# Designing an antibody against RepB

An arginine in a loop of plasmid replication protein RepB, from Gammaproteobacteria, meets both chains of the starting antibody Fv. All structures and binding outcomes here are computed predictions, not measurements.

Target sequence: MDKNAIKMLFDNGVVQAAEIIESPTKPMHWNIQFRLRNGSIEILEDSRGKGAKIYSKLDTAARAVNLIGFKSVSISMPTHMGQAIPKPEDFNLG

Starting design: VH: EVQLLESGGGLVQPGGSLRLSCAASGFTFSSYDMGWVRQAPGKGLEWVSSIIANDDRTYYADSVKGRFTISRDNSKNTLYLQMNSLRAEDTAVYYCAKEGGETFSPPEYYWGQGTLVTVSS VL: DIQMTQSPSSLSASVGDRVTITCRASQYISNFLNWYQQKPGKAPKLLIYSASNLQSGVPSRFSGSGSGTDFTLTISSLQPEDFATYYCQQLLINPLTFGQGTKVEIK

Structure prediction before any mutation:
């Protein structure tokens, strides 16, 4: 579902929650998913029709969620990323 | 187990006010959207209001806008409906409703048993 | 506002009958549709969510189908406990309107 469709649903109260998750295809990259009122889960899609929108930084993903209208977002951190734990500044949430 | 218990209904004169409460248990109240649905005696179901978890966006049916206010107190696991300027057409059983499931789980919608509001001269 | 029209408004059926109830939205709602069962004096109970998904604990004789504007609730073999009023509700656009209900009665 693209950003414009999600914004329309958000404005009507259809989108209950947003969550940032690690991309299943690209480590240390992020997808945004939404839980809708009917119980379905929708992934934010790239506007160019290339599947899920992938973000290289958490702060960019969080800003995208905030632009839709959300005042909060959940982040599902991967279990043991195999590298050093990200520093607080890596979560630059605007 | 999910439990929703409505209270605060009763008999009131036109122009009066009531506050309905819905005590919730068996789930993480603050994580779920909540709402009110009403049913006039012998009639169908009518959505009244919803309140969204986490950011407390609120939505109302046109028939109640400006007169009813939905709110929640997460510290008390309680949903409220403040009803002002009541009219005869507001006479109904008012159900508290929980949207189903935890975040990103399959939905399990639950309704309380309802509380009767009668608006009569 | 999205109008939800159920057909029929009432029906009479015998135990064992196949029952079909339809719900039509006045505009596209994708699969944002729930089906509820209500018995007299009781709160409504969710049967089907997202047009076709069976709620936990609901017997498999209930099924939902459709997408867009036309939706169907089917009871494959009616049981004595299924005599009730059934409602559809759209959940895409506020107000979250219900159909007018379908009363299923004993023939």

H: and L: mark the antibody's heavy and light chains, each numbered sequentially; unprefixed residues belong to RepB. Each mutant is compared with the parent sequence, the best design so far, and only improvements are carried forward.

## L:Leu91→Val and L:Asn94→Ser

Problem: Is this pair neutral for binding?

Solution: No, it is predicted to be detrimental. In the parent's CDR-L3, L:Leu91 rests against Arg37 and makes a backbone hydrogen bond to it, while L:Asn94 bonds to Asn12's backbone. The mutant cannot be placed reliably, so its contacts are unknown.

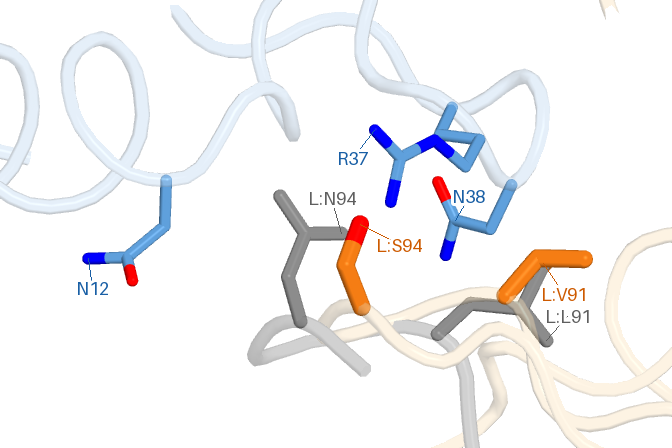
L:Leu91→Val and L:Asn94→Ser near Asn12 and Arg37, with old side chains gray, new ones orange and target residues blue. The close-ups each come from a single predicted structure, whose polar contacts are dashed; the text follows the consensus of the predictions, so the two can differ.

## H:Glu102→Ile and H:Thr103→Ser

Problem: Would these substitutions hurt how the antibody sticks?

Solution: No, they should help, and both enter the parent sequence. In CDR-H3, H:Ile102 gives up a backbone hydrogen bond to Arg35, and both new residues only graze RepB. Elsewhere, H:Asn54 gains contact with Phe70 and hydrogen bonds to the Gly69 and Lys71 backbones, suggesting an indirect benefit.

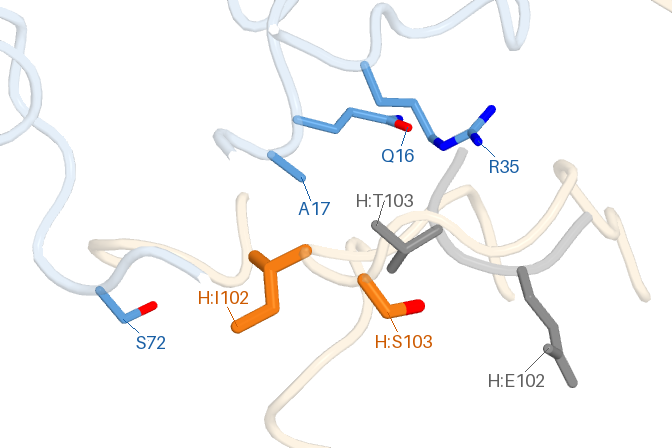
H:Glu102→Ile and H:Thr103→Ser near Gln16, Ala17 and Arg35.

## H:Arg57→Lys, L:Leu92→Arg and L:Leu96→Asp

Problem: Judge this mutant: does binding drop?

Solution: Yes, predicted binding drops. H:Lys57 bonds to Asp11's backbone, abandoning the arginine's hold on Phe10. L:Asp96 replaces packing against Arg37 with a salt bridge, which may not repay the cost of shedding water. L:Arg92 stays peripheral.

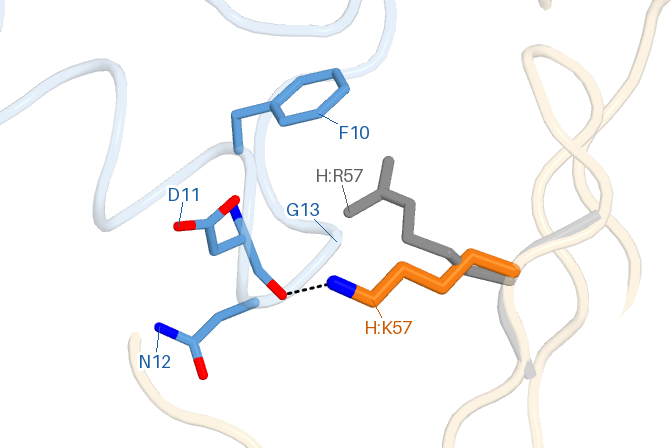
H:Arg57→Lys near Phe10 and Asp11.

## H:Arg57→Ile and H:Tyr109→Arg

Problem: In which direction does this pair push binding?

Solution: Sharply downward, in the prediction. The parent's H:Arg57 and H:Tyr109 hydrogen-bond to the backbones of Phe10 and Arg37, respectively. An isoleucine side chain cannot make such a bond, but without a dependable mutant structure the cause is uncertain.

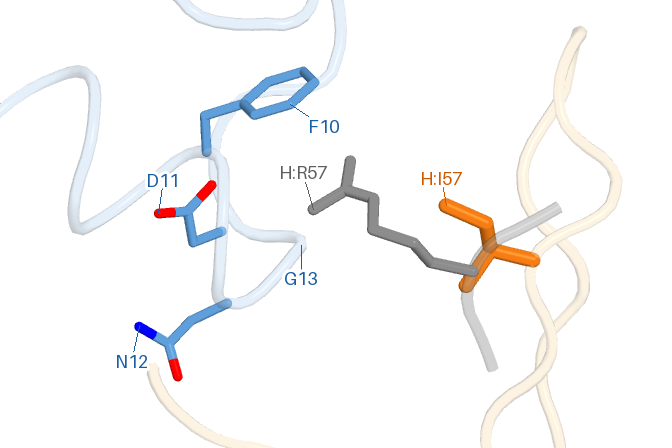
H:Arg57→Ile near Phe10 and Gly13.

## H:Asp55→Ser and L:Leu92→Ser

Problem: Which way would you predict these substitutions shift affinity?

Solution: Downward; affinity is expected to drop. In CDR-H2, H:Asp55 lies against Lys71, whereas the serine meets Phe10. Neighbouring hydrogen bonds to Gly69 and Phe10 disappear, so the aspartate may help position this loop. L:Ser92 has little contact but could share responsibility.

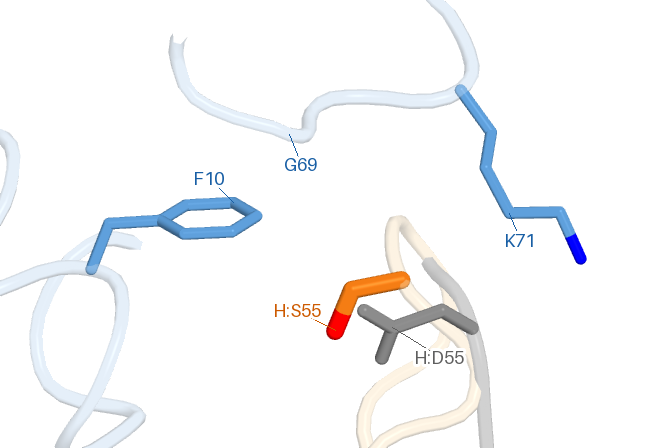
H:Asp55→Ser near Phe10, Gly69 and Lys71.

## H:Arg57→Lys and L:Phe32→Val

Problem: Is this a neutral change as far as binding goes?

Solution: No, it is predicted to be very detrimental. The L:Phe32 ring in CDR-L1 covers Val14, Leu36 and Asn38, a span probably beyond valine. The arginine that holds Phe10 is also gone, and no trustworthy arrangement of the complex emerges.

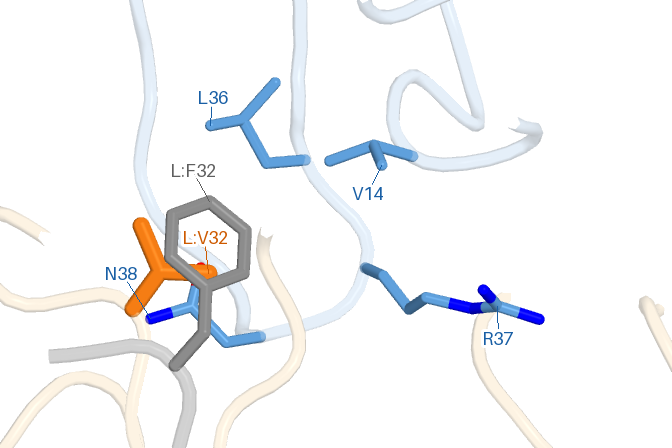
L:Phe32→Val near Val14, Leu36 and Asn38.

## H:Pro106→Val and L:Asn31→Gln

Problem: Would this pair weaken the grip on RepB?

Solution: No, it is predicted to help, and both substitutions are kept. H:Val106 loses the proline's faint contact with Arg35, while L:Gln31 still hydrogen-bonds to Asn38, now through its own backbone. These small differences do not explain the gain.

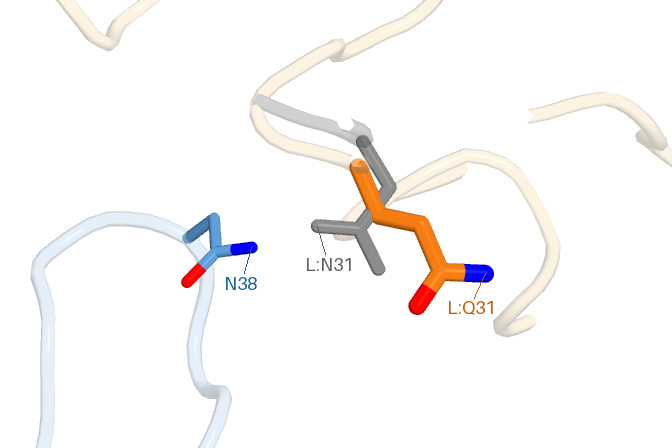
L:Asn31→Gln beside Asn38.

## H:Ile52→Met and L:Leu92→Glu

Problem: Judge this pair: does binding fall?

Solution: Yes, modelled binding falls. H:Met52 sits more closely against Gly13, but L:Glu92 loses a glancing contact with Arg37. Nearby, L:Leu91 loses its backbone hydrogen bond to Arg37 and L:Phe32 leaves Val14. A carboxylate may suit the nonpolar Leu9 and Val14 poorly.

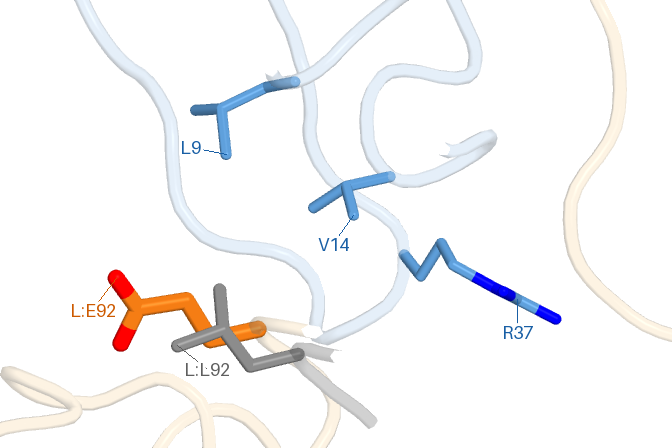
L:Leu92→Glu near Leu9, Val14 and Arg37.

## H:Asp33→Ser and H:Tyr59→Thr

Problem: Where do these substitutions push binding?

Solution: Nowhere; predicted binding stays about level, so neither is kept. H:Ser33 loses the hydrogen bond to Gln16, and H:Thr59 no longer reaches Asp11, Asn12 or Gly13. CDR-H3 backbone bonds switch from Arg35 to Gln16, and H:Arg57 picks up Asp11, perhaps compensating.

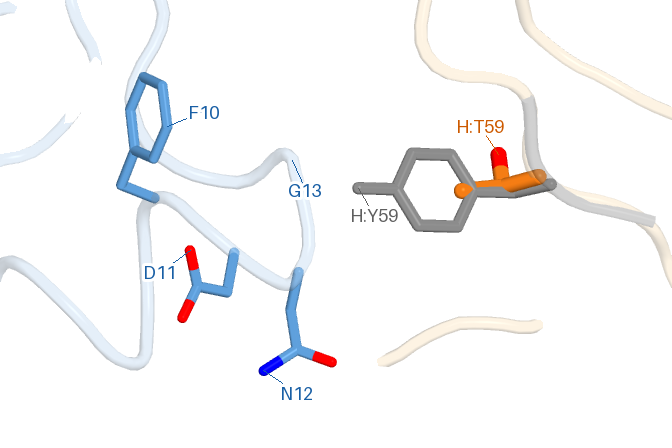
H:Tyr59→Thr near Asp11, Asn12 and Gly13.

## H:Ser103→Lys and L:Leu96→Ile

Problem: What shift in affinity do you predict for this mutant?

Solution: Upward; affinity is expected to rise, making this the parent sequence. H:Lys103 loses a backbone hydrogen bond to Arg35, while L:Ile96 maintains packing against Arg37. The gain may come from added contacts elsewhere: H:Asn54 with Lys71, H:Tyr59 with Gly13, and L:Leu91 with Asn38.

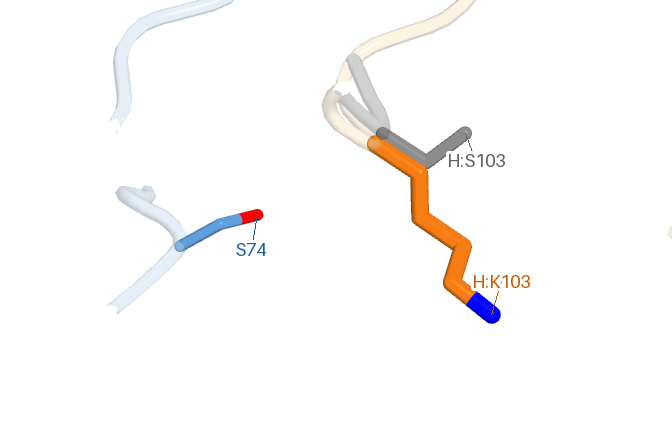
H:Ser103→Lys beside Ser74.

## H:Gly101→Ser and L:Ile96→Leu

Problem: Are these substitutions neutral for binding?

Solution: No, the computed effect is detrimental. H:Ser101 lacks glycine's backbone hydrogen bond to Arg35, and H:Asp33 releases Gln16. L:Leu96 still lies against Arg37, but L:Leu91 leaves Asn38. Either substitution could be responsible.

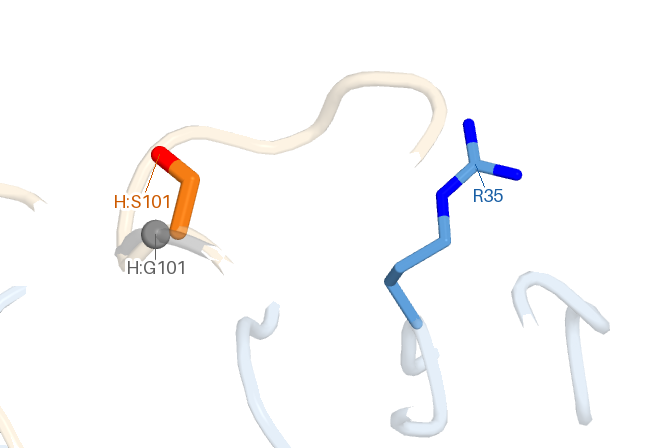
H:Gly101→Ser beside Arg35.

## H:Asp55→Ile and H:Pro107→Ile

Problem: Would these isoleucines hurt binding?

Solution: Yes, they are predicted to hurt badly. H:Ile55 trades Lys71 for Phe10, as serine does, and H:Asn54 loses its bonds to Gly69 and Lys71. This again suggests that a negative charge near Lys71 steadies CDR-H2. H:Ile107 keeps contact with Gly39 but loses Arg35.

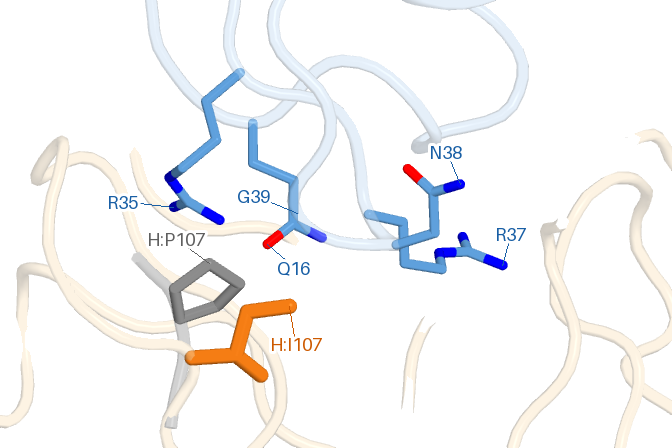
H:Pro107→Ile near Arg35 and Gly39.

## H:Asn54→Arg and H:Gly101→Ser

Problem: Judge this combination: does binding drop?

Solution: Yes, predicted binding drops steeply. H:Arg54 stays against Phe70 but bonds to Gln16 and Ser72 instead of the Gly69 and Lys71 backbones, which the shorter asparagine probably fits better. H:Ser101 again lacks the bond to Arg35.

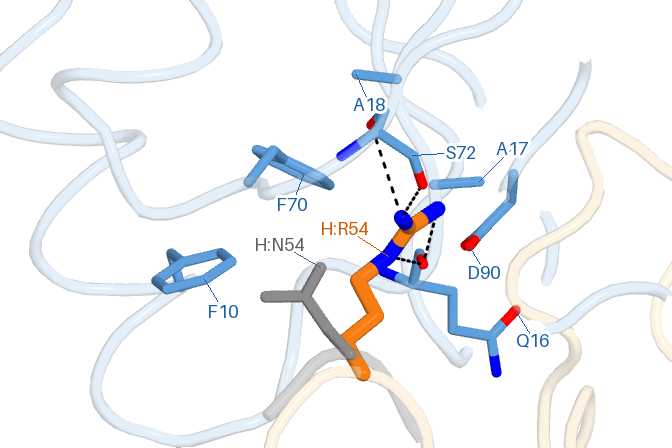
H:Asn54→Arg near Gln16, Phe70 and Ser72.

## H:Lys103→Thr and L:Ile96→Leu

Problem: In which direction does this mutant move binding?

Solution: Downward, as modelled. H:Thr103 loses faint contacts with Arg35 and Ser74, L:Leu96 still meets Arg37, and H:Asn54 loses its packing against Lys71. Both mutants restoring L:Leu96 fare worse, hinting that isoleucine fits better, though neither isolates it.

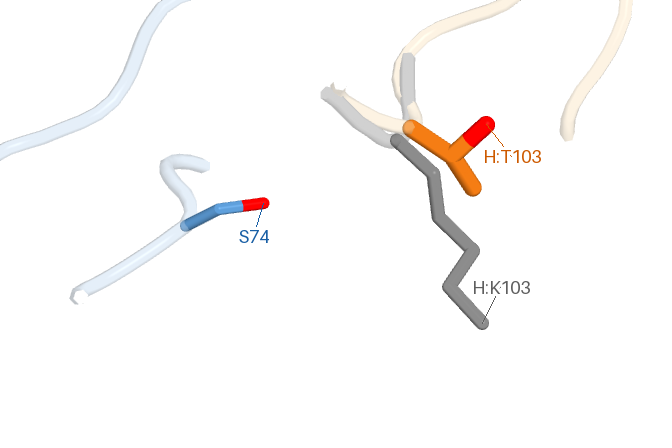
H:Lys103→Thr beside Ser74.

## H:Gly101→Leu and L:Ile93→Ser

Problem: Which way should this pair shift affinity?

Solution: Downward; a large drop is predicted. H:Leu101 loses the backbone bond to Arg35 and merely brushes Gln16 and Ala17. Other heavy-chain contacts with Gln16, Arg35 and Lys71 vanish, perhaps because leucine's bulk displaces the loops. L:Ser93, like the isoleucine, only skims Arg37.

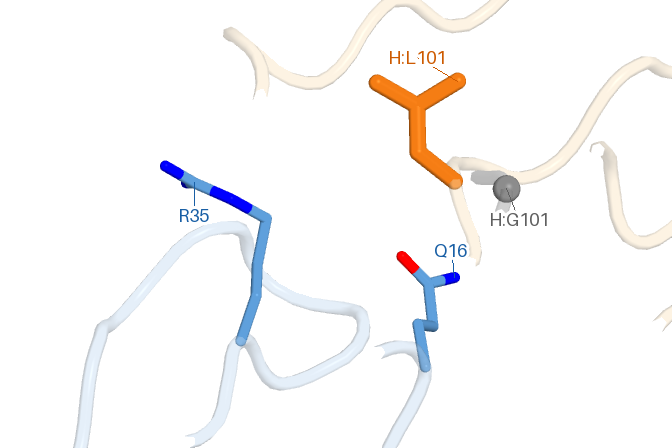
H:Gly101→Leu near Gln16 and Arg35.

## H:Tyr59→Lys and L:Tyr49→Glu

Problem: Is replacing these tyrosines neutral for binding?

Solution: No, it is expected to be highly detrimental. H:Lys59 keeps the bond to Asp11 but loses Asn12 and Gly13. Framework residue L:Glu49 remains marginal, yet CDR-L3 loses contacts with Arg37 and Asn38. Since the mutant containing H:Thr59 is tolerated, the new charges may matter more than the loss of that ring.

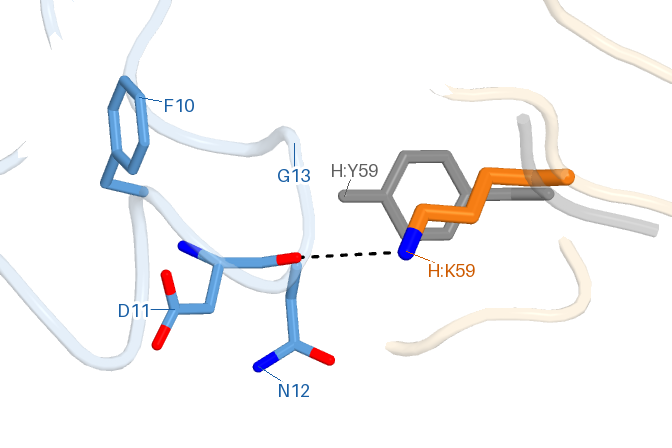
H:Tyr59→Lys near Asp11, Asn12 and Gly13.

## L:Gln31→Val, L:Leu92→Pro and L:Ile93→Leu

Problem: Would this trio hurt how the antibody sticks?

Solution: Yes, the predicted harm is large. L:Val31 and L:Ser50 lose their hydrogen bonds to Asn38, while L:Pro92 and L:Leu93 make only slight contact. A new salt bridge from H:Glu99 to Arg37 apparently cannot compensate.

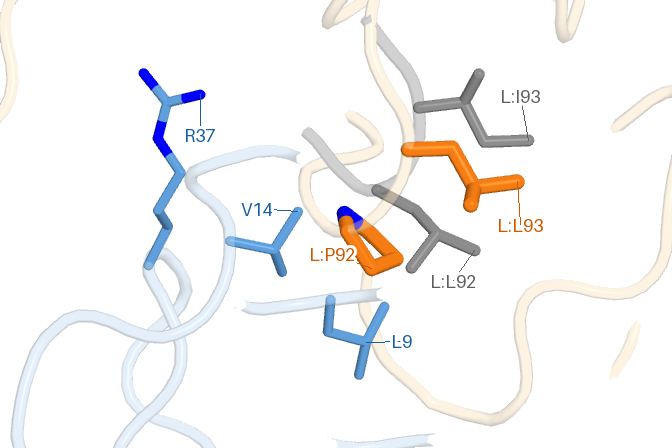
L:Leu92→Pro and L:Ile93→Leu near Leu9, Val14 and Arg37.

## H:Ile52→Met, H:Gly101→Ser and H:Lys103→Ser

Problem: Judge this mutant: does binding decline?

Solution: No, predicted binding climbs, and all three substitutions are kept. H:Ser101 switches its backbone hydrogen bond from Arg35 to Gln16, joined by the H:Ser103 and H:Ser105 backbones, as H:Asp33 lets go. H:Phe104's backbone now bonds to Arg35, and H:Met52 only grazes Gly13. H:Ser101 also appears in losing mutants, so its value probably depends on its neighbours.

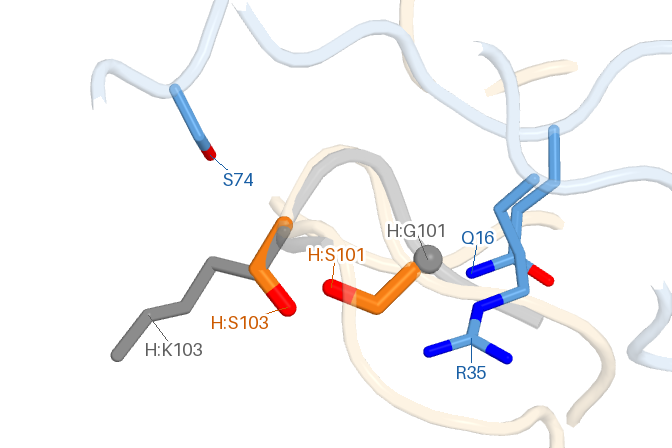
H:Gly101→Ser and H:Lys103→Ser near Gln16, Arg35 and Ser74.

## What RepB wants from a binder

This last mutant is the best overall, predicted to bind far better than the starting design.

Final sequence: VH: EVQLLESGGGLVQPGGSLRLSCAASGFTFSSYDMGWVRQAPGKGLEWVSSIMANDDRTYYADSVKGRFTISRDNSKNTLYLQMNSLRAEDTAVYYCAKEGSISFSVPEYYWGQGTLVTVSS VL: DIQMTQSPSSLSASVGDRVTITCRASQYISQFLNWYQQKPGKAPKLLIYSASNLQSGVPSRFSGSGSGTDFTLTISSLQPEDFATYYCQQLLINPITFGQGTKVEIK

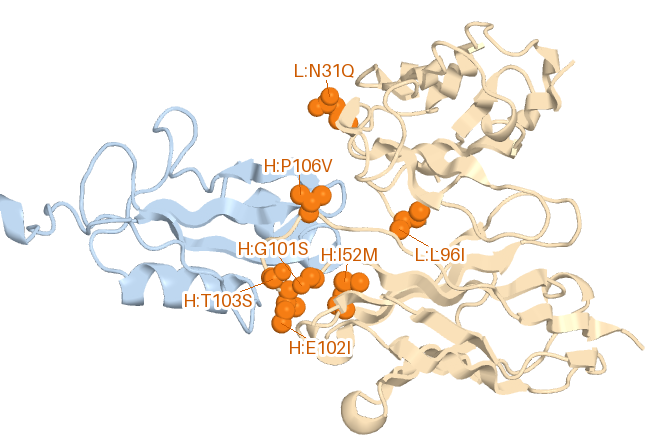
The final complex, with RepB pale blue, the antibody pale orange and substituted side chains as orange spheres.

Around Arg37 and Asn38, the predictions favor hydrophobic packing from L:Phe32, L:Leu91 and L:Ile96, with hydrogen bonds from L:Gln31, L:Ser50, L:Asn94 and H:Tyr109. Along the strands, they favor small residues at H:101 and H:103, whose backbones reach Gln16. The aromatic H:Phe104 covers Ala17 to Glu19, Gln33 to Arg35 and Ile41, although no mutant tests it.

In CDR-H2, they favor the short amide of H:Asn54 and the acidic H:Asp55 beside Lys71, with H:Arg57 against Phe10. H:Tyr59 covers Asp11 to Gly13 but appears replaceable in some settings.

They disfavor bulk at H:54 and H:101, smaller side chains at L:32 and L:91, and new charges at H:59, L:49, L:92 and L:96. Every mutant combines substitutions, so each of these preferences remains an inference.